Designing a minibinder for a Fusobacteriaceae HAD hydrolase

The target sequence, from a family IIA HAD hydrolase of Fusobacteriaceae, is: MKDYKGYLFDIDGTIVLGDVLIPGAKEKIEELRKCGKKIGFYTNNSSKNPKSYIEKFTKLGIETELKEIITAGGVLADYLKNSCKDKKIFMVGTKDYKNYCKDLEIQIFDENDEFDFSEIDIVVVTLDSELNYKKLEIACKLLHRNVEYLAANEDLVYPVEDGVFLPDCKAICNIIELCTKKIPKYFGKPKKAMLDYALRNLNLLKDEVVIVGDRLYTDIASGYINGCDTILVLTGEAKRDSKSVYNPTYILDSIADI

The starting binder, 88 residues long, is: QRIRLEDFYTDDNEDLVYGNVPVSARLLEALLAGAAGNFDLSDFDTSGFSPAEQAFFDAFKEAAAEGDKELQQAFEQFLRDFIARARQ

Predicted structure:
């Protein structure tokens, strides 16, 4: 295996299953840090303030810092801050994520604000577990005005306990598409912007890192499309005999085998 | 609706788009397989496609089934060039 300077780990199916560490995951992360390797936690979540992952990892006994938390919500917020300066944004999102954006001085409006619809430049959709009809109504009305339309991640659903799936960001965007025929620009895995954001946060070059994950259409596709090496782990969704155009660079049984 | 190569472009984030439809990893897989002529798209899982994605996929599937080898070769070359540029 090539000697990488940095590792971009997906969280679910790679480091944890639910709230439980995958055997050897903590020890492997500690080993890599002791060897001077850089670590990024590389997830498509767009409903949480990235700081909430510091608390999650602390409970699991994994030391981390904010720059190592690479989320689809994080890359979208970075884009809004740096490429959409002074733009007025209507956001469909959780309070936690909206507060994160406000702390970055992004001008966010939501369903509880009073504003003239003509003042809004951009509609943004993220994973919103606090979604209601009023948010959808306002988003649809704004999008009939041909404003810019962005969304965090292209995931349709996410799993919870007992084999249940809940709607993710794309499912919300699909509802809006039925009403408006508008389709957003997406961020997150496997988009180039997500990888570029991770590389900037860690100060690494693309050929110095490997993406480690359990999903072909996000983790492995991110590397395949954008020319970054990948490790498929078999502790989550994909199986060793899974077939796809998106071929990993390496296949390992677990993160512990890196 | 007939698929046209000139309707493909890359956006400001260097992501592939067809008309106004972003090309997802799932959709890109279908394009790569269909362009190579080695894949039966009739069993491809399109659950979760948006209305626009489904319309594009259906048009692509119909074009692939027609067996136009010149069009398939042009699509294959276009997609190879896109991947090569994305990896730079």
């Amino acid at each position: 295996m090539k000697d990488y300077k940095g590792y971009l780990f997906d969280i679910d199916g790679t480091i944890v299953l639910g709230d439980v560490l995958i055997p050897g995951a903590k020890e492997k992360i500690e080993e890599l840090r002791k060897c001077g390797k850089k670590i990024g936690f590389y997830t498509n979540n767009s409903s949480k303030n990235p700081k909430s992952y510091i608390e999650k990892f602390t409970k699991l006994g994994i030391e981390t810092e904010l720059k190592e938390i690479i989320t689809a919500g994080g890359v979208l917020a970075d884009y809004l801050k740096n490429s959409c300066k002074d733009k007025k944004i209507f956001m469909v999102g959780t309070k936690d994520y909206k507060n994160y954006c406000k702390d970055l001085e992004i001008q966010i409006f939501d369903e509880n604000d009073e504003f003239d619809f003509s003042e809004i430049d951009i509609v943004v959709v993220t994973l919103d577990s606090e979604l209601n009809y009023k948010k959808l109504e306002i988003a649809c009305k704004l999008l009939h005005r041909n404003v810019e339309y962005l969304a965090a991640n292209e995931d349709l659903v996410y799993p919870v306990e007992d084999g249940v799936f809940l709607p993710d960001c794309k499912a919300i965007c699909n509802i809006i598409e039925l009403c408006t025929k508008k389709i957003p620009k997406y961020f997150g895995k496997p988009k180039k912007a997500m990888l570029d954001y991770a590389l900037r946060n860690l100060n690494l070059l693309k050929d110095e890192v490997v993406i480690v994950g359990d999903r072909l259409y996000t983790d492995i596709a991110s590397g395949y499309i954008n020319g970054c090496d990948t490790i498929l782990v078999l502790t989550g969704e994909a199986k060793r005999d899974s077939k796809s155009v998106y071929n990993p660079t390496y296949i390992l049984d677990s993160i512990a085998d890196i | 609706q007939r698929i046209r190569l000139e309707d493909f472009y890359t956006d400001d984030n260097e992501d592939l788009v067809y008309g106004n439809v972003p090309v997802s990893a799932r959709l890109l897989e279908a394009l790569l397989a269909g362009a190579a002529g080695n894949f039966d798209l009739s069993d491809f899982d399109t659950s979760g496609f948006s209305p626009a994605e489904q319309a594009f996929f259906d048009a692509f599937k119909e074009a692939a089934a027609e067996g136009d080898k010149e069009l398939q070769q042009a699509f294959e070359q276009f997609l190879r060039d896109f991947i090569a540029r994305a990896r730079q």

In the starting model, the binder's first helix lies against target Y217, I225 and S244 through Y246. Its second helix meets target K170, E177 and I183, its third reaches the area around target I225, and a strand touches target K191 and K192. All structures and outcomes here are computed, and none has been confirmed by experiment. Each candidate is made from the best design so far, the incumbent, and compared with it.

Is L28->F + E53->R worth making? Probably not; binding is predicted to fall sharply. Binder L28 rests on target I225, while binder E53 forms a salt bridge with target K170, close to target E154. The candidate cannot be placed reliably on the target. Phenylalanine may crowd the first site, or arginine may repel K170, but the effects cannot be separated.

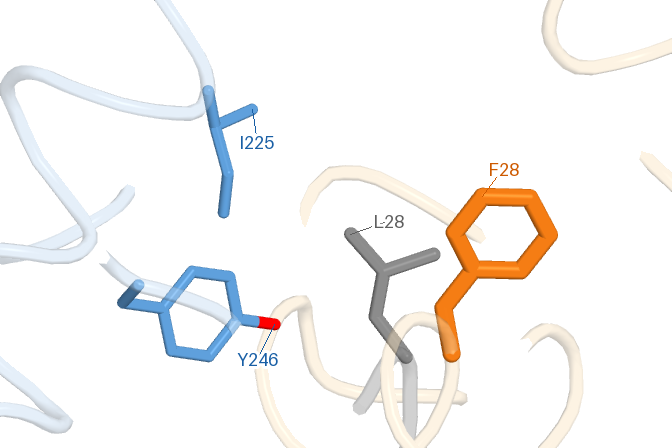
L28->F is laid onto the earlier design's pose near target I225 and Y246, with the old side chain gray, the new one orange and target residues blue. Dashes in these pictures mark polar contacts in a single prediction; only those that persist from model to model count as bonds in the text.

Does A52->S + F56->V reduce binding? No, it increases predicted binding, and this becomes the incumbent. Binder S52 keeps alanine's backbone hydrogen bond to target E177 and its contact with I183, and its small hydroxyl side chain also bonds to E177. That plausibly helps, although binder position 56, which has no lasting target contact either way, could act indirectly. Elsewhere, binder N13 gains contact with target K185, while binder L32 leaves target V245.

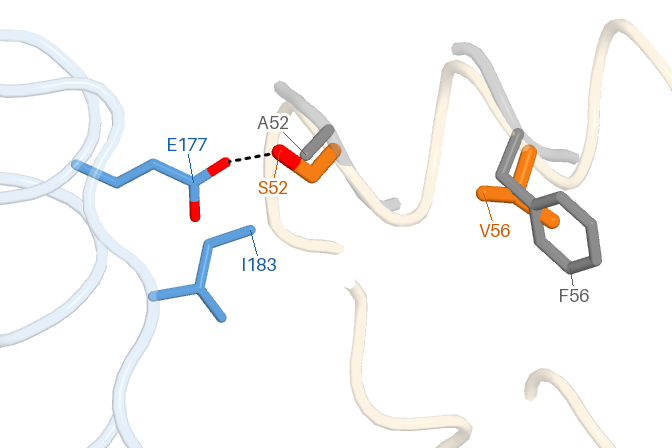
A52->S + F56->V is shown with target E177 and I183.

Is it true that N38->D binds more poorly than the incumbent? No, predicted binding is comparable, and the incumbent stays. Neither asparagine nor aspartate in this binder loop engages the target consistently, so the added charge probably has little to act on.

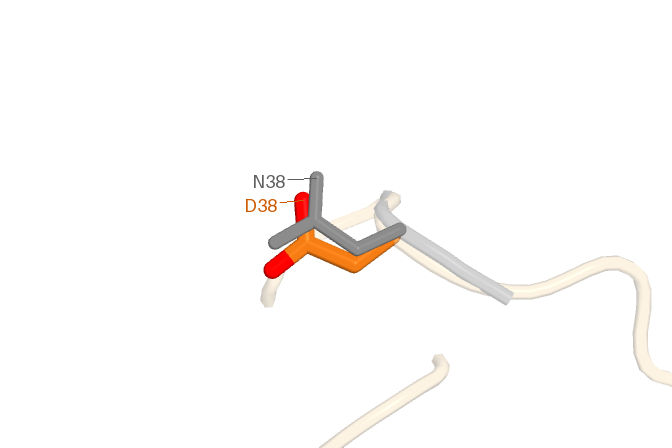
N38->D is shown with no target residue near enough to draw.

Would A33->I hurt the binder's grip? No, it is predicted to improve it, and the mutation is kept. Alanine at this position in the first helix makes no stable target contact, whereas isoleucine reaches target V245. With only one mutation, the credit is clear, and the likely reason is the meeting of two branched, nonpolar side chains.

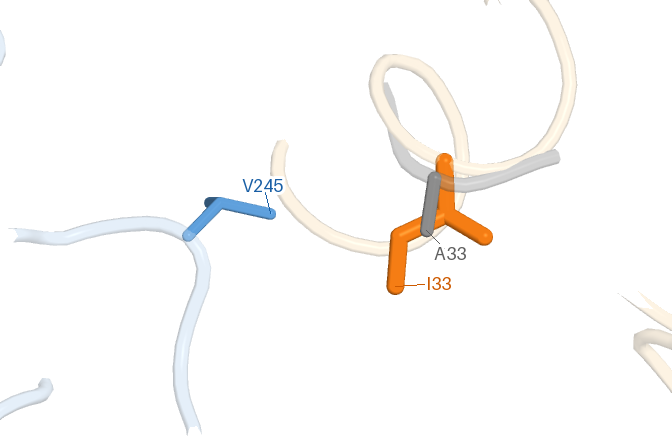
A33->I is shown with target V245.

Is there anything to gain from S52->K + Q88->Y? Not for binding; no change is expected, and neither mutation is kept. Binder K52 gives up serine's side-chain hydrogen bond but retains the backbone one, and lies along target E177, K181 and I183. At the binder's tip, Q88 only grazes target K206, and tyrosine finds no regular partner. Gains and losses may cancel.

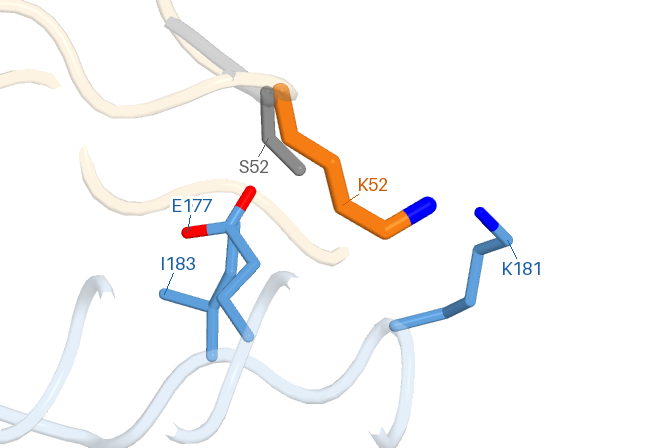
S52->K is shown with target E177, K181 and I183.

Does E29->Q + I33->D + S52->E weaken binding? Yes, predicted binding drops steeply, and no dependable bound arrangement emerges. In the incumbent, binder E29 hydrogen-bonds to target Y217, S244 and the backbone of V245. Glutamine removes its charge, aspartate brings a charge to the nonpolar contact with target V245, and glutamate puts an acid beside target E177. Any of these could be responsible.

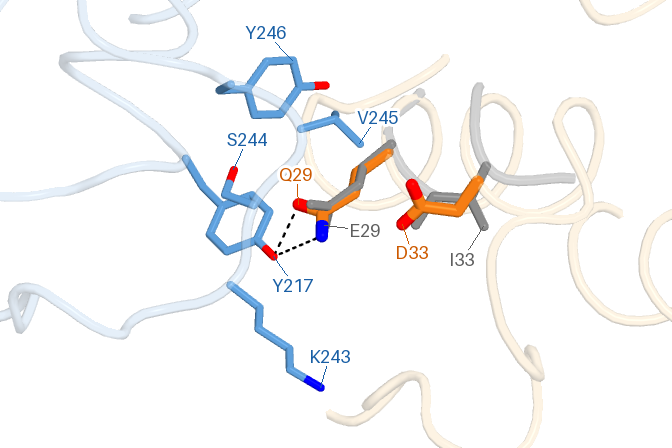
E29->Q + I33->D is shown with target Y217 and K243 through Y246.

Should we expect A25->F + S50->Q to bind more poorly than the incumbent? Yes, it is predicted to bind far more poorly. Binder A25 nestles against target Y217 and Y246; phenylalanine trades Y217 for P190, A221 and I225. Binder Q50 bonds to target N174 and Y186, where serine made only glancing contacts. Yet binder D15 and V23 lose hydrogen bonds to target K192 and K191, respectively. Perhaps the larger side chains gain their contacts by displacing the binder.

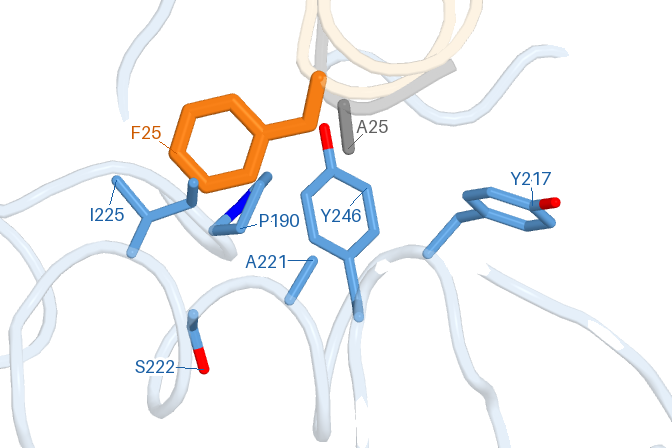
A25->F is shown with target P190, Y217, A221, I225 and Y246.

Would N13->I + P22->W + E29->L loosen the binder's hold? Yes, severely in the prediction, which yields no trustworthy complex. Binder N13 and P22 ordinarily touch target K185 and I183. Leucine cannot make the side-chain hydrogen bonds of binder E29, making it a natural suspect, but the two loop mutations may share the blame.

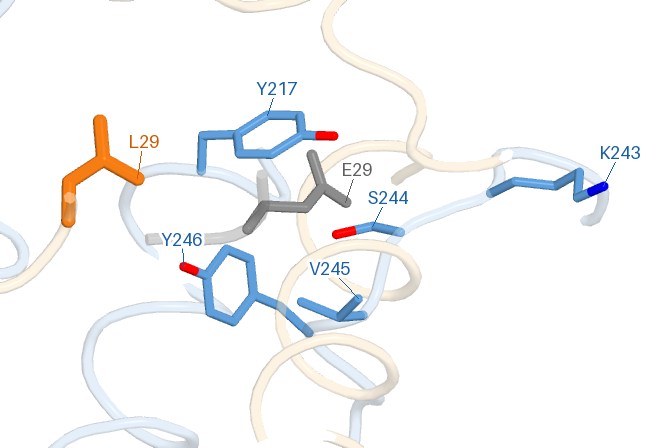
E29->L is laid onto the earlier design's pose beside target Y217 and K243 through Y246.

Is E14->L worth a try? Probably not; a large fall in binding is predicted. Both glutamate and leucine on this binder strand lie against target K192, so packing alone does not explain it. The likely loss is the attraction between a negative side chain and the positive lysine.

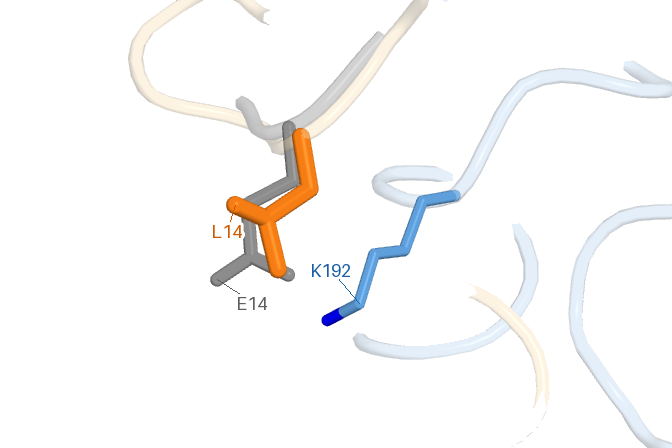
E14->L is shown with target K192.

Does N13->W + E14->S reduce binding? Yes, predicted binding falls. Binder W13 keeps the contact with target K185 and adds Y79, but binder S14 hardly reaches target K192, and the hydrogen bonds from binder D15 and V23 disappear again. This fits a preference for an acid at position 14, though tryptophan's own effect is unknown.

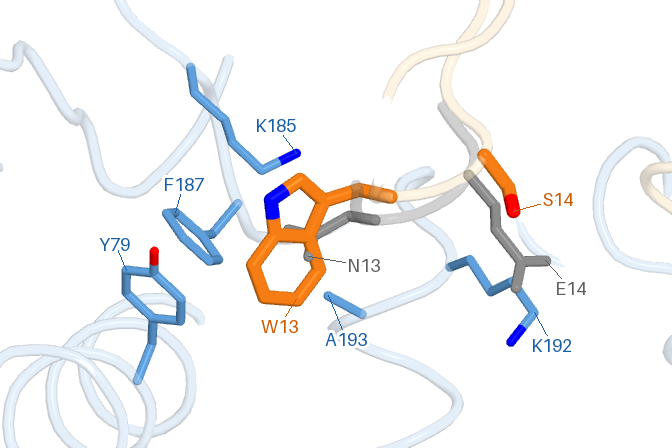
N13->W + E14->S is shown with target Y79, K185, F187 and K192.

Is it fair to suspect that A25->G + F49->Y binds less well than the incumbent? Yes, its modelled binding is weaker. Binder G25 makes backbone hydrogen bonds to target E154 and Y246 but loses alanine's packing against Y217 and Y246. Binder position 49 merely brushes target K170 and N174 with either ring. Glycine is the likelier cause, since it removes a methyl group from the interface and tends to destabilize helices.

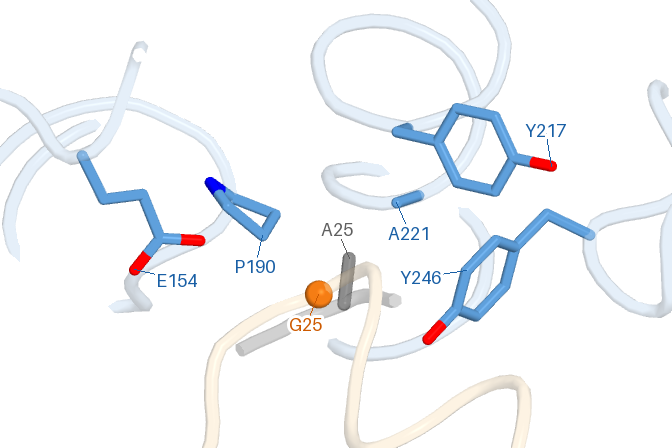
A25->G is shown with target E154, Y217, A221 and Y246.

Would L31->F + S42->D + P51->L hurt the grip? No, it is expected to improve it, and all three enter the incumbent. Binder P51 touches target E177 and L178, while leucine touches only L178, a suitable nonpolar partner. Binder positions 31 and 42 have no persistent target contact before or after, and binder D12 gains a hydrogen bond to target Y79. The leucine pairing may help, but no single mutation can claim the gain.

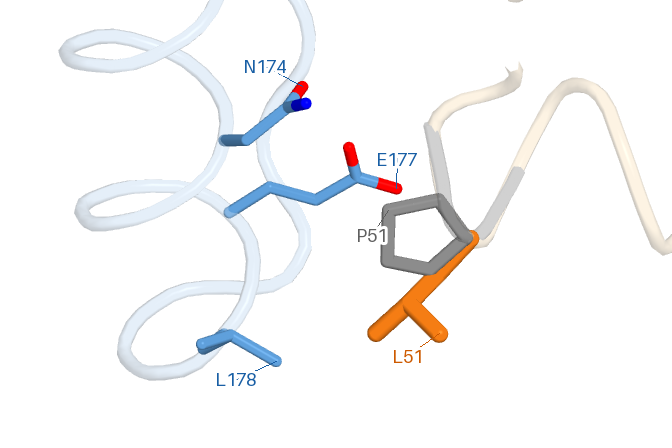
P51->L is shown with target N174, E177 and L178.

Is D12->E + S52->N worthwhile? Probably not; binding is predicted to fall. Binder E12 preserves the salt bridge with target K185 but loses the hydrogen bond to Y79, perhaps because it is too long. Binder N52 still hydrogen-bonds to target E177, as serine does. The contacts therefore point toward position 12, without clearing the larger residue at 52.

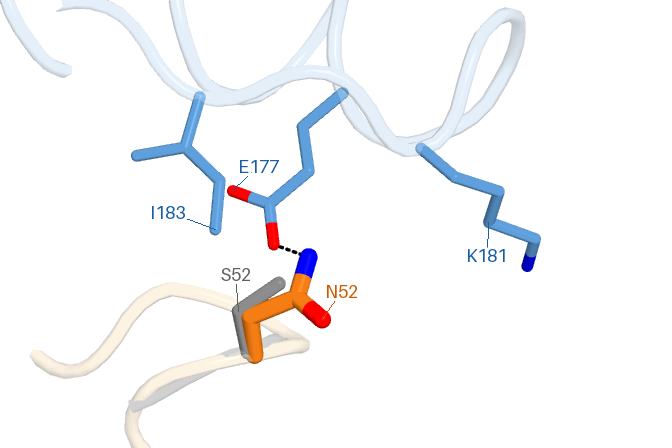
S52->N is shown with target E177, K181 and I183.

Does D12->R + N13->F + V23->E reduce binding? Yes, the predicted loss is large, and the binder's placement becomes uncertain. In the incumbent, binder D12 and N13 both meet target K185, and the backbone of binder V23 bonds to target K191. Arginine would turn a salt bridge into a repulsion, a plausible cause, though the other mutations may contribute.

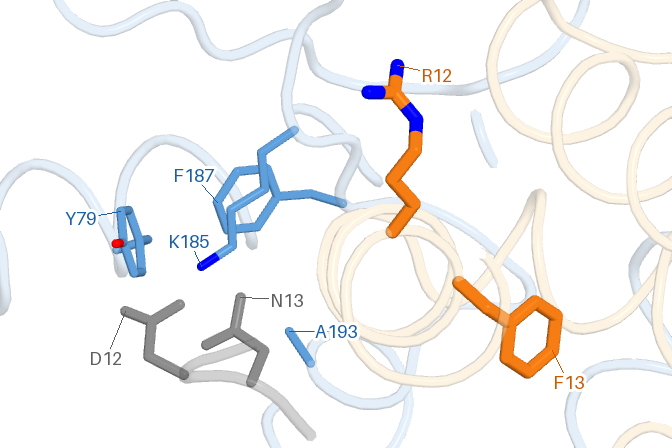
D12->R + N13->F is laid onto the earlier design's pose near target Y79, K185, F187 and A193.

The best design overall carries L31->F + A33->I + S42->D + P51->L + A52->S + F56->V and is predicted to bind far better than the start.

Its sequence is: QRIRLEDFYTDDNEDLVYGNVPVSARLLEAFLIGAAGNFDLDDFDTSGFSLSEQAVFDAFKEAAAEGDKELQQAFEQFLRDFIARARQ

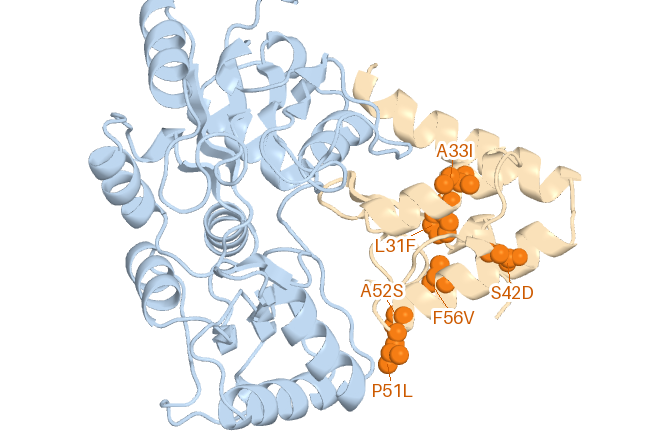
The final complex is shown with the target pale blue, the binder pale orange and side chains that differ from the start as orange spheres.

What, then, does this target want? On the binder's first helix, the predictions favor alanine at 25 against target Y217 and Y246, leucine at 28 against I225, a hydrogen-bonding glutamate at 29, and isoleucine at 33 against V245. On the second helix, they favor leucine at 51 beside target L178 and a small hydrogen-bond donor at 52 beside E177. They also favor acids facing the target's lysines: in the final model, binder D12, E14 and E53 form salt bridges with target K185, K192 and K170, respectively. The third helix adds largely untested contacts around target Y224 and I225.

Among these preferences, only those at binder positions 14 and 33 rest on single mutations; the rest are inferred from combinations. The predictions discourage removing or reversing the interface acids, placing new acids at 33 or 52, and making position 25 either bulky or glycine, even when the replacement adds contacts of its own.